The binder covers a mostly helical surface on a CpXC domain-containing protein from Mycoplasmopsis. Leucines, phenylalanines and a methionine give this surface a hydrophobic character. Alongside them lie glutamates, an arginine and a loop rich in aspartate.

Target sequence, possibly one domain of the protein: MGTKVTAKCIKCNRVFDYLFGNIQEYDLFNTFLSIFEQKQKNLFIKDIFFEVFKTMLKSDQKLDDLTDEYIDKLLEENYYRVQNFFFSEEITLLQKNIIVGHEIRVHTAYNTDLEPEQREMIYLPLLKIKLLDGTEYNRRYTLNAKFVDFTQDQAFLSCCVCDEISCSIIREENFE

Starting design, a 63-residue minibinder: MTEEQRRAYREFAEVGEAMARSGSLQMFRLLHFLFVPPGATLEQRAQAYRRVTELARKYLAKQ

Folding the sequences together gives this model.
Amino acid sequence: MGTKVTAKCIKCNRVFDYLFGNIQEYDLFNTFLSIFEQKQKNLFIKDIFFEVFKTMLKSDQKLDDLTDEYIDKLLEENYYRVQNFFFSEEITLLQKNIIVGHEIRVHTAYNTDLEPEQREMIYLPLLKIKLLDGTEYNRRYTLNAKFVDFTQDQAFLSCCVCDEISCSIIREENFE
Amino acid sequence: MTEEQRRAYREFAEVGEAMARSGSLQMFRLLHFLFVPPGATLEQRAQAYRRVTELARKYLAKQ
């Protein structure tokens, strides 16, 4: 389940949008990781990616109106989306290990290296991978990001400009 | 969101449930993965959902 929050800072009166949780834009990468986990094949190699996904699409011949040309175009586009989403260290990790769990959740953050009035909310997908040996990988970003906090009663969130937990919730929307 | 977009989202969810009940959830997830690009606008996503819904319905009809 994903959540969009709109909140107004009681100190500076600025309004911000916040994203948290399972956002539909990243569901496709969760699906990719599920297939990666199930097939135990190196889907980061283009030929293997094409073979696995094309076989899955054709497995019971119920989608026979999809031409090979159209399928190849879809797979090409999606292969590069996958390559661009994962950091190179994550690709190496996935190629060298057996994964037993994964999660992609979005959290809202802001870059504290910017001057307060230039700060904007940014939405960062946080990747977690559980390995067969029991260790856990958590994606880390190199930018100087401060993740948004809530007050304990969840009535207020961080203001990126004031750098305080001073934004009062105006609207909350849950989706999926 | 327009009424047409809302309908596309609803029908996509309904056909996904139908695919799950028929034991074809992985095929539905594959269609979602391949046809719905990240960063799509509301209209682009609705159009992709209409396409996936059409394919999933054809898939179910060939049971």

All structures and outcomes here are computed, so better and worse refer to predicted interface quality and never to measured affinity.

At the start, binder helix 2 lays L30, F33, L34 and F35 against the target's hydrophobic side chains. The following loop brings binder P38 to target E25, L28 and R81. Binder helix 3 and the tail beyond it meet the target's acidic loop through L55, K58, Y59 and K62. Each variant is made from, and compared with, the incumbent, the best design so far.

L55R ranks worse than the starting design. In helix 3, the leucine rests against target L63 and L66, whereas the arginine variant has no reliably modelled binding position. A charged group probably suits these nonpolar neighbours poorly.

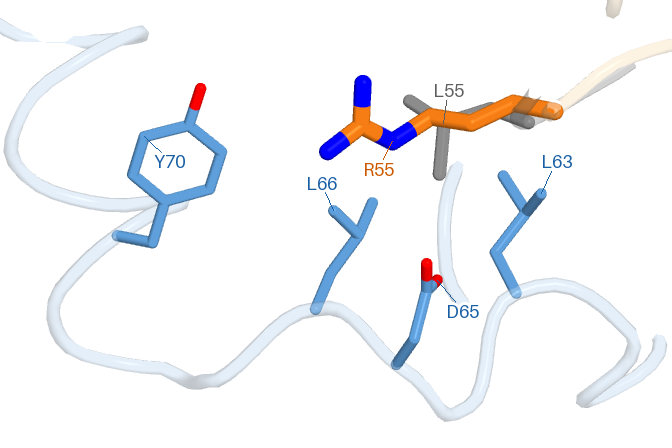
L55R beside target L63, D65, L66 and Y70, with the old side chain in gray, the new one in orange and target residues in blue. Throughout, dashed lines are the polar contacts of just the one model drawn; the discussion ignores those that don't recur across predictions.

L31N is a far poorer predicted binder. This helix 2 leucine only grazes target L57 and L63, yet with asparagine the binder's placement becomes uncertain. Such light contact does not explain so large a loss. Leucine may support the helix or the binder's own packing, which polar asparagine, a weak helix former, would do less well.

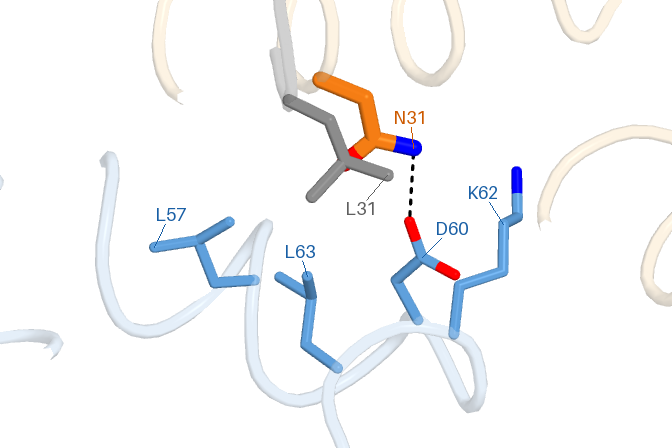
L31N with target L57, D60, K62 and L63.

For L34A+R51N, the predicted effect is strongly negative. Binder L34, in helix 2, nestles against target L57, L75 and N78 and makes a backbone hydrogen bond to N78. Binder R51, in helix 3, scarcely reaches target Y70. The variant yields no dependable complex. Shortening the well-packed leucine is the likelier cause, although the two replacements are not separated.

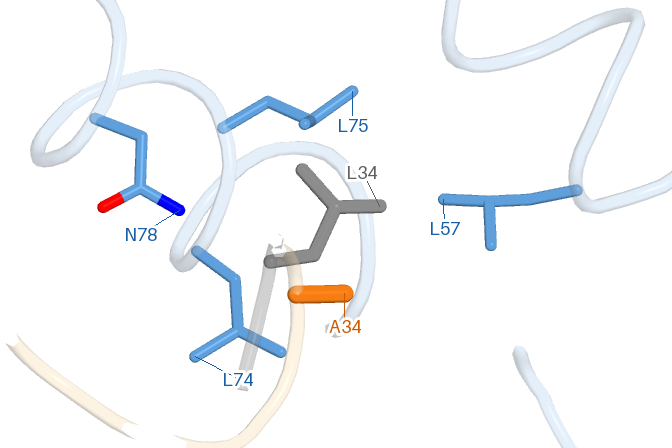
L34A among target L57, L74, L75 and N78.

R51W+Y59W is inferior by the score. Both positions lie in helix 3, where R51 has only marginal contact with target Y70, while Y59 hydrogen bonds to target D60 and lies against target D60, K62 and L63. The new contacts cannot be assigned with confidence. Tryptophan is bulkier than tyrosine and lacks its hydroxyl, which may spoil the fit at the loop, but either replacement could be responsible.

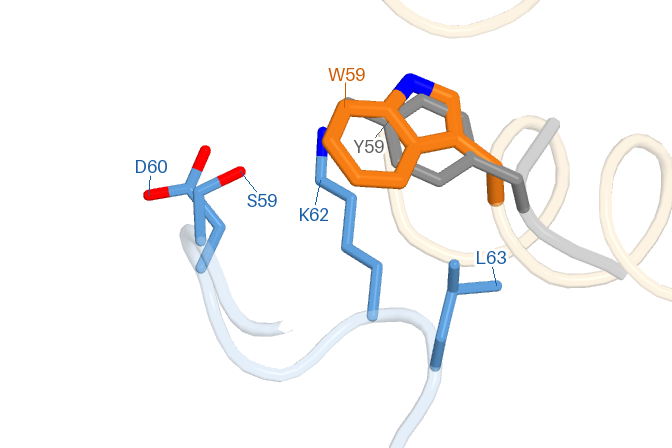
Y59W next to target S59, D60, K62 and L63.

Y59L ranks worse. Leucine cannot supply the tyrosine's side-chain hydrogen bond to target D60, and the model no longer settles on a convincing arrangement. The result suggests that hydrophobicity alone is insufficient here, where a ring with a polar tip can both cover the target loop and bond to it.

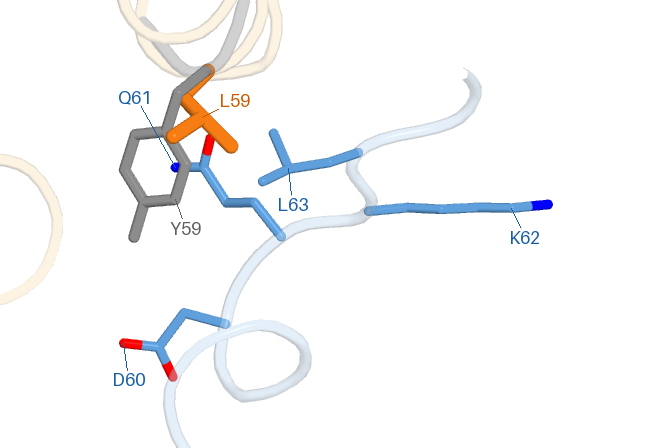
Y59L with target D60, Q61, K62 and L63.

L34Y is far inferior by the score. The leucine's fit among target L57, L75 and N78 gives way to an uncertain binding position. A longer, rigid ring ending in a hydroxyl is probably hard to accommodate in that space. The starting design remains the incumbent.

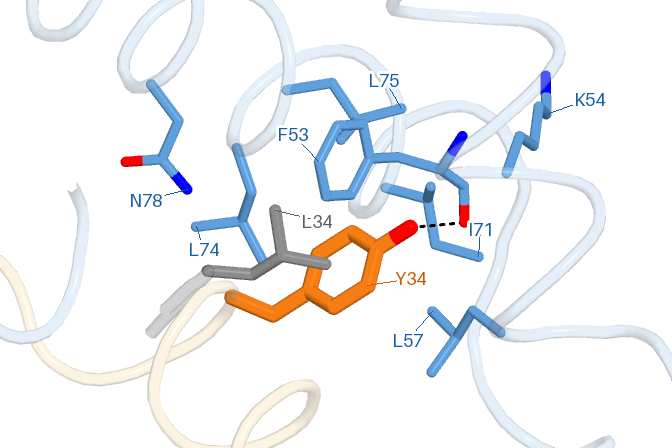
L34Y amid target F53, L57, L74, L75 and N78.

P38E ranks far better and becomes the incumbent. In the binder loop, proline lies against target E25, L28 and R81, while glutamate contacts target F29 and forms a salt bridge with R81. Nearby, binder H32 gains packing against target L28, and binder F33 gains a backbone hydrogen bond to target R81 while losing contact with target F49. Pairing a carboxylate with the arginine plausibly drives the gain, perhaps helped by freeing the backbone from proline's ring.

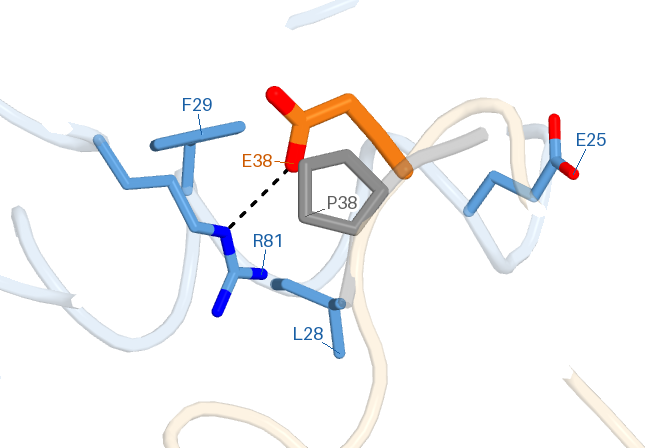
P38E beside target E25, L28, F29 and R81.

L31A, made on the design carrying E38, has a strongly negative predicted effect. The leucine again only brushes target L57 and L63, and the alanine variant cannot be placed reliably. Since alanine favors helices, poor helix formation cannot account for both this result and L31N. Loss of hydrophobic bulk is an explanation that fits both.

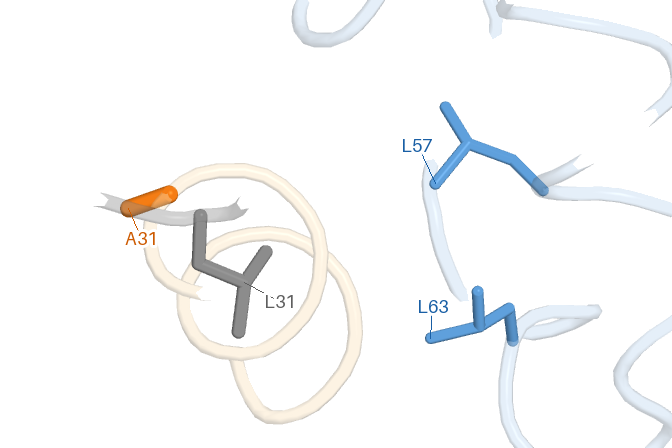
L31A with target L57 and L63.

K62Y ranks far worse. Near the binder's C terminus, the lysine touches the target's own K62 and forms a salt bridge with target D64. Tyrosine preserves the packing but has no charge for the bridge. Farther away, binder M27 loses target L63, and binder E38 loses its salt bridge to target R81. The terminal charge pair may help hold the whole binder in position.

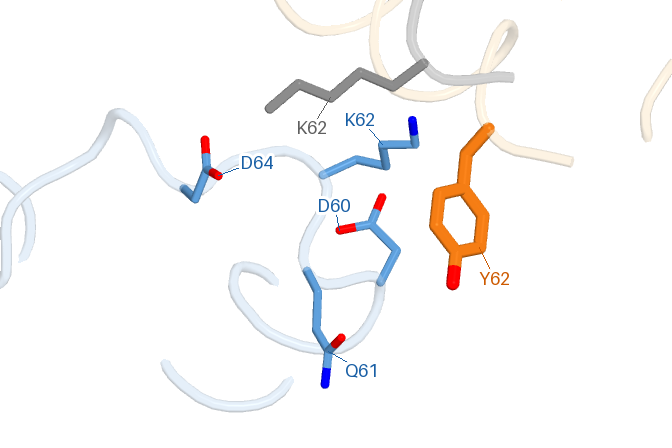
Binder K62Y near target D60, Q61, K62 and D64.

L30F+L55A is a much poorer predicted binder. L30 in helix 2 sits against target F53, M56 and L57, while L55 in helix 3 now only skims target L63 and L66. No trustworthy set of new contacts emerges. Phenylalanine may crowd the hydrophobic patch, or alanine may remove support from helix 3, and this variant cannot distinguish the two.

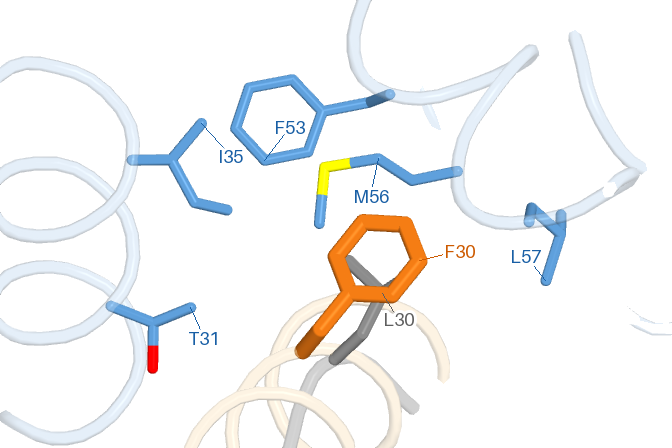
L30F facing target T31, I35, F53, M56 and L57.

The predicted effect of M27L is strongly negative. Both side chains reach target L63 from helix 2, so the visible differences lie elsewhere. Binder L34 loses target L74, and binder E38 loses both target F29 and the salt bridge to R81. A new hydrogen bond from binder K62 to the backbone of target K62 does not compensate. Branched leucine may seat the helix differently from flexible methionine.

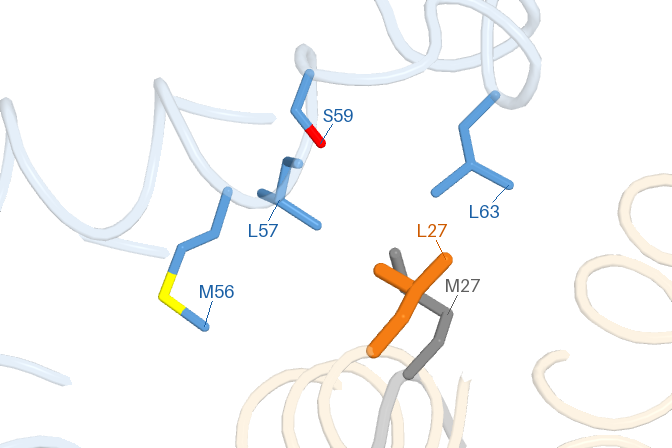
M27L with target M56, L57, S59 and L63.

H32Y is far inferior to the incumbent by the score. In helix 2, histidine contacts target Q24 and L28, whereas tyrosine contacts target D27 and L28. Neighbouring binder F33 loses its backbone hydrogen bond to target R81. The larger ring may displace this end of the helix enough to disturb that bond.

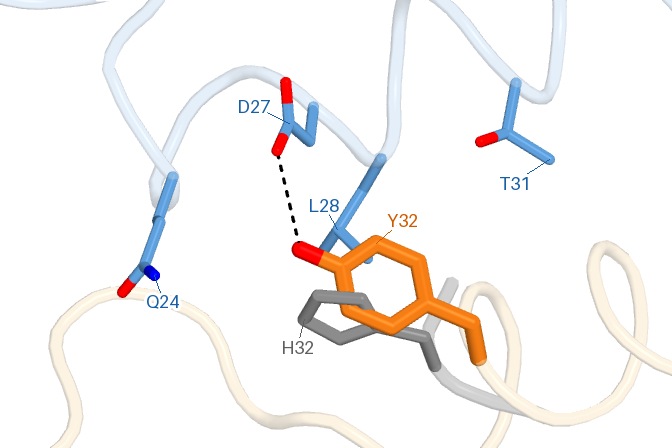
H32Y alongside target Q24, D27, L28 and T31.

P37R+L42P is a better predicted binder, and both replacements are carried forward. Loop residue P37 hardly meets target R81. Arginine lies against it and forms a salt bridge with target E77, which may offset having two positive charges close together. Binder position 42, in helix 3, has no persistent target contact as either leucine or proline. Elsewhere, binder M27 picks up target L57, binder V36 picks up target L28, and binder R51 hydrogen bonds to target Y70. The direct contacts point toward R37, but P42 could act through the binder's shape, so the credit stays with the pair.

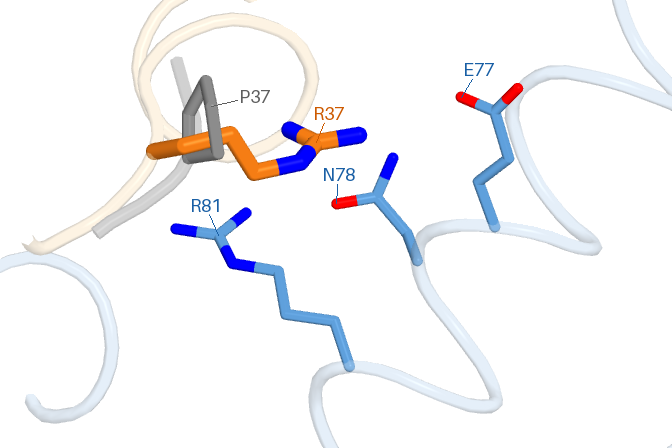
P37R beside target E77, N78 and R81.

E38P, which restores the original loop residue, ranks far worse than the new incumbent. Glutamate touches target E25 and F29 and pairs with R81. Proline lies against target E25, L28, F29 and R81 but cannot form the salt bridge. Binder F33 also loses its packing against target R81, and binder V36 loses both target L28 and its backbone hydrogen bond to R81. Glutamate is thus preferred in two backgrounds, suggesting that packing alone cannot stand in for the charge pair.

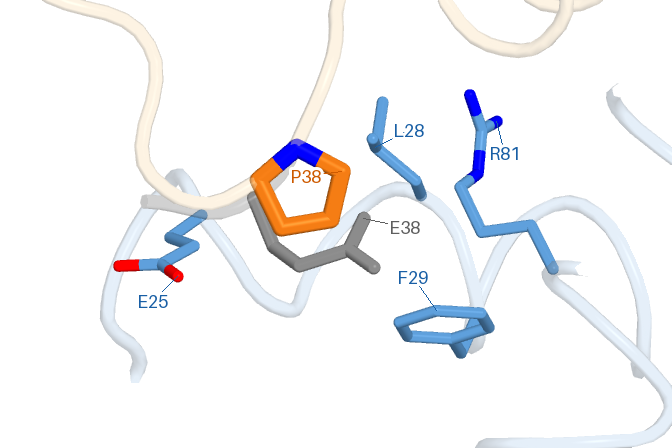
E38P with target E25, L28, F29 and R81.

L34Y, repeated on the current incumbent, has a strongly negative predicted effect. Here the leucine contacts target L57, L74, L75 and N78 and keeps its backbone hydrogen bond to N78. With tyrosine, the complex is again poorly defined. The gains around the binder loop apparently do not make this site more tolerant of a large ring.

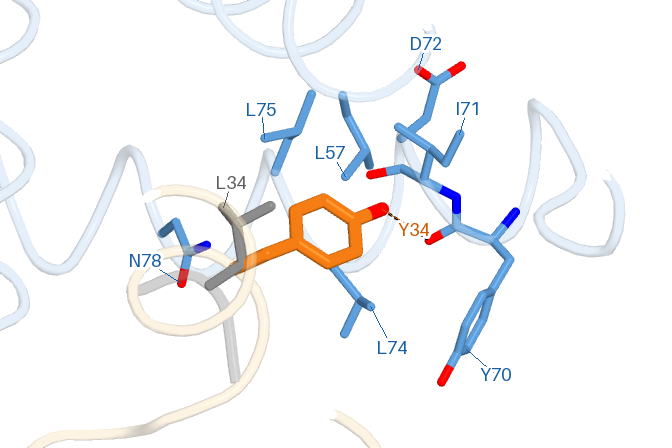
L34Y among target L57, Y70, L74, L75 and N78.

L31A on this incumbent is a far poorer predicted binder. The leucine's faint contact with target L57 and L63 disappears, and binder M27, one helical turn away, loses target L57. This fits an indirect role in which L31 braces neighbouring side chains, though the contacts alone do not establish it.

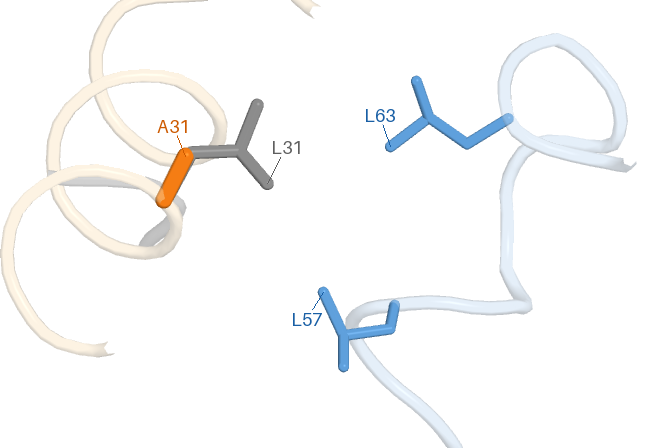
L31A near target L57 and L63.

H32R is superior by the score and joins the incumbent. Arginine keeps the histidine's contact with target L28. Binder F33 gains target F29 and binder K62 gains a backbone hydrogen bond to target K62, while binder E38 loses its packing against target E25. No salt bridge appears for R32, so the reason is uncertain. Its flexible chain may fit where the tyrosine ring does not, and its charge may suit the acidic surroundings.

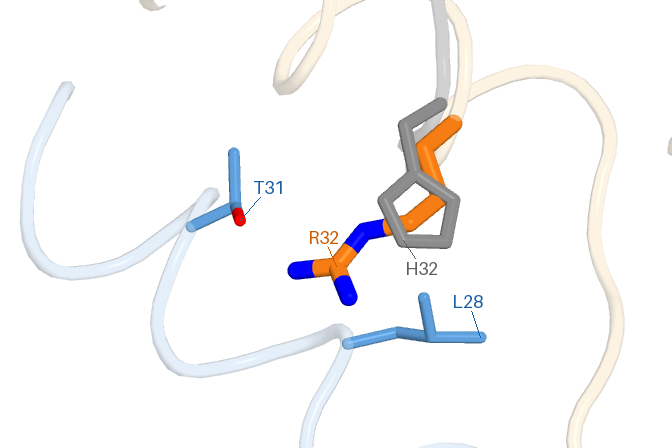
H32R with target L28 and T31.

F35L ranks about level with the incumbent, which keeps F35. In helix 2, phenylalanine covers target Y70 and L74. Leucine retains only L74, but binder L34 gains contact with target L75. The changes may roughly cancel, suggesting that this position does not strictly need an aromatic ring.

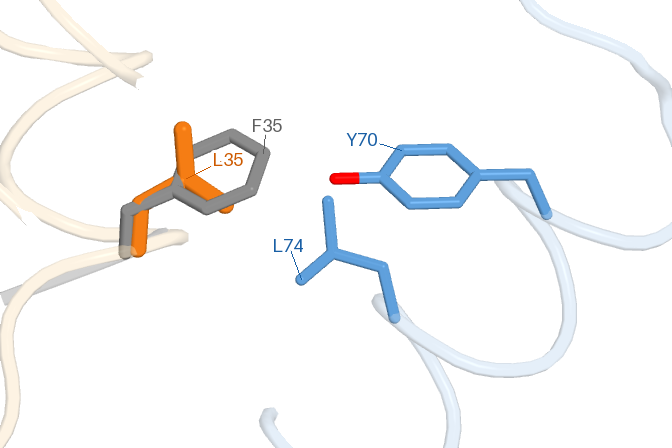
F35L facing target Y70 and L74.

For G39V+K62Y, the predicted effect is negative. In the binder loop, glycine lies at the fringe of target E25 and Y26, and valine makes firmer contact with Y26. At binder position 62, tyrosine still touches target K62 but gives up the backbone hydrogen bond to it and the salt bridge to target D64. Binder R45 gains a salt bridge with target E25, while binder R51 loses its hydrogen bond to target Y70 and binder Y59 loses its packing against target D60. The decline agrees with the earlier K62Y result, but the backgrounds differ, so the contribution of valine is unresolved.

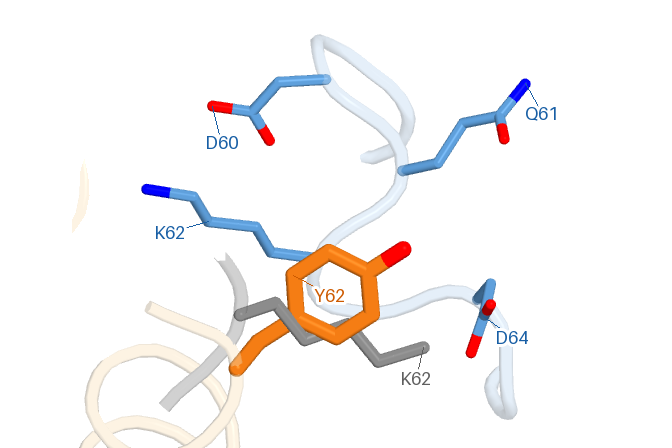
Binder K62Y beside target D60, Q61, K62 and D64.

The best design overall carries H32R+P37R+P38E+L42P. It ranks far better than the start, and its interface is predicted with confidence.

Final sequence: MTEEQRRAYREFAEVGEAMARSGSLQMFRLLRFLFVREGATPEQRAQAYRRVTELARKYLAKQ

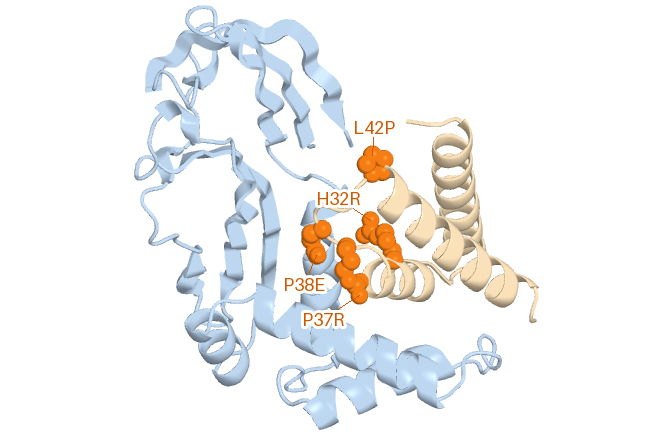
The whole final complex, with the target in pale blue, the binder in pale orange and side chains that differ from the start as orange spheres.

The predictions favor a binder with a closely fitted hydrophobic face on helix 2. Binder M27 meets target L57 and L63, L30 meets target F53, M56 and L57, and L34 meets target L57, L74 and N78. Binder F33, never varied, spans target L28, F29, T31, F32 and F53. Methionine is preferred to leucine at binder position 27, and position 31 favors leucine despite little direct contact. Position 35 accepts phenylalanine or leucine.

Around that face, the predictions favor complementary polar groups. Target R81 takes a salt bridge from binder E38 and backbone hydrogen bonds from binder F33 and V36. Arginine is favored at binder position 32, and at 37 in combination with P42, although the R37 bridge to target E77 is absent from the final model. The target's acidic loop is matched by binder Y59 at D60, binder K62 at D64 and the untested binder K58 at D65.

The binder replacements to avoid, on these predictions, are a small or polar residue at 31, tyrosine at 32, 34 or 62, proline at 38, arginine at 55, and leucine at 27 or 59.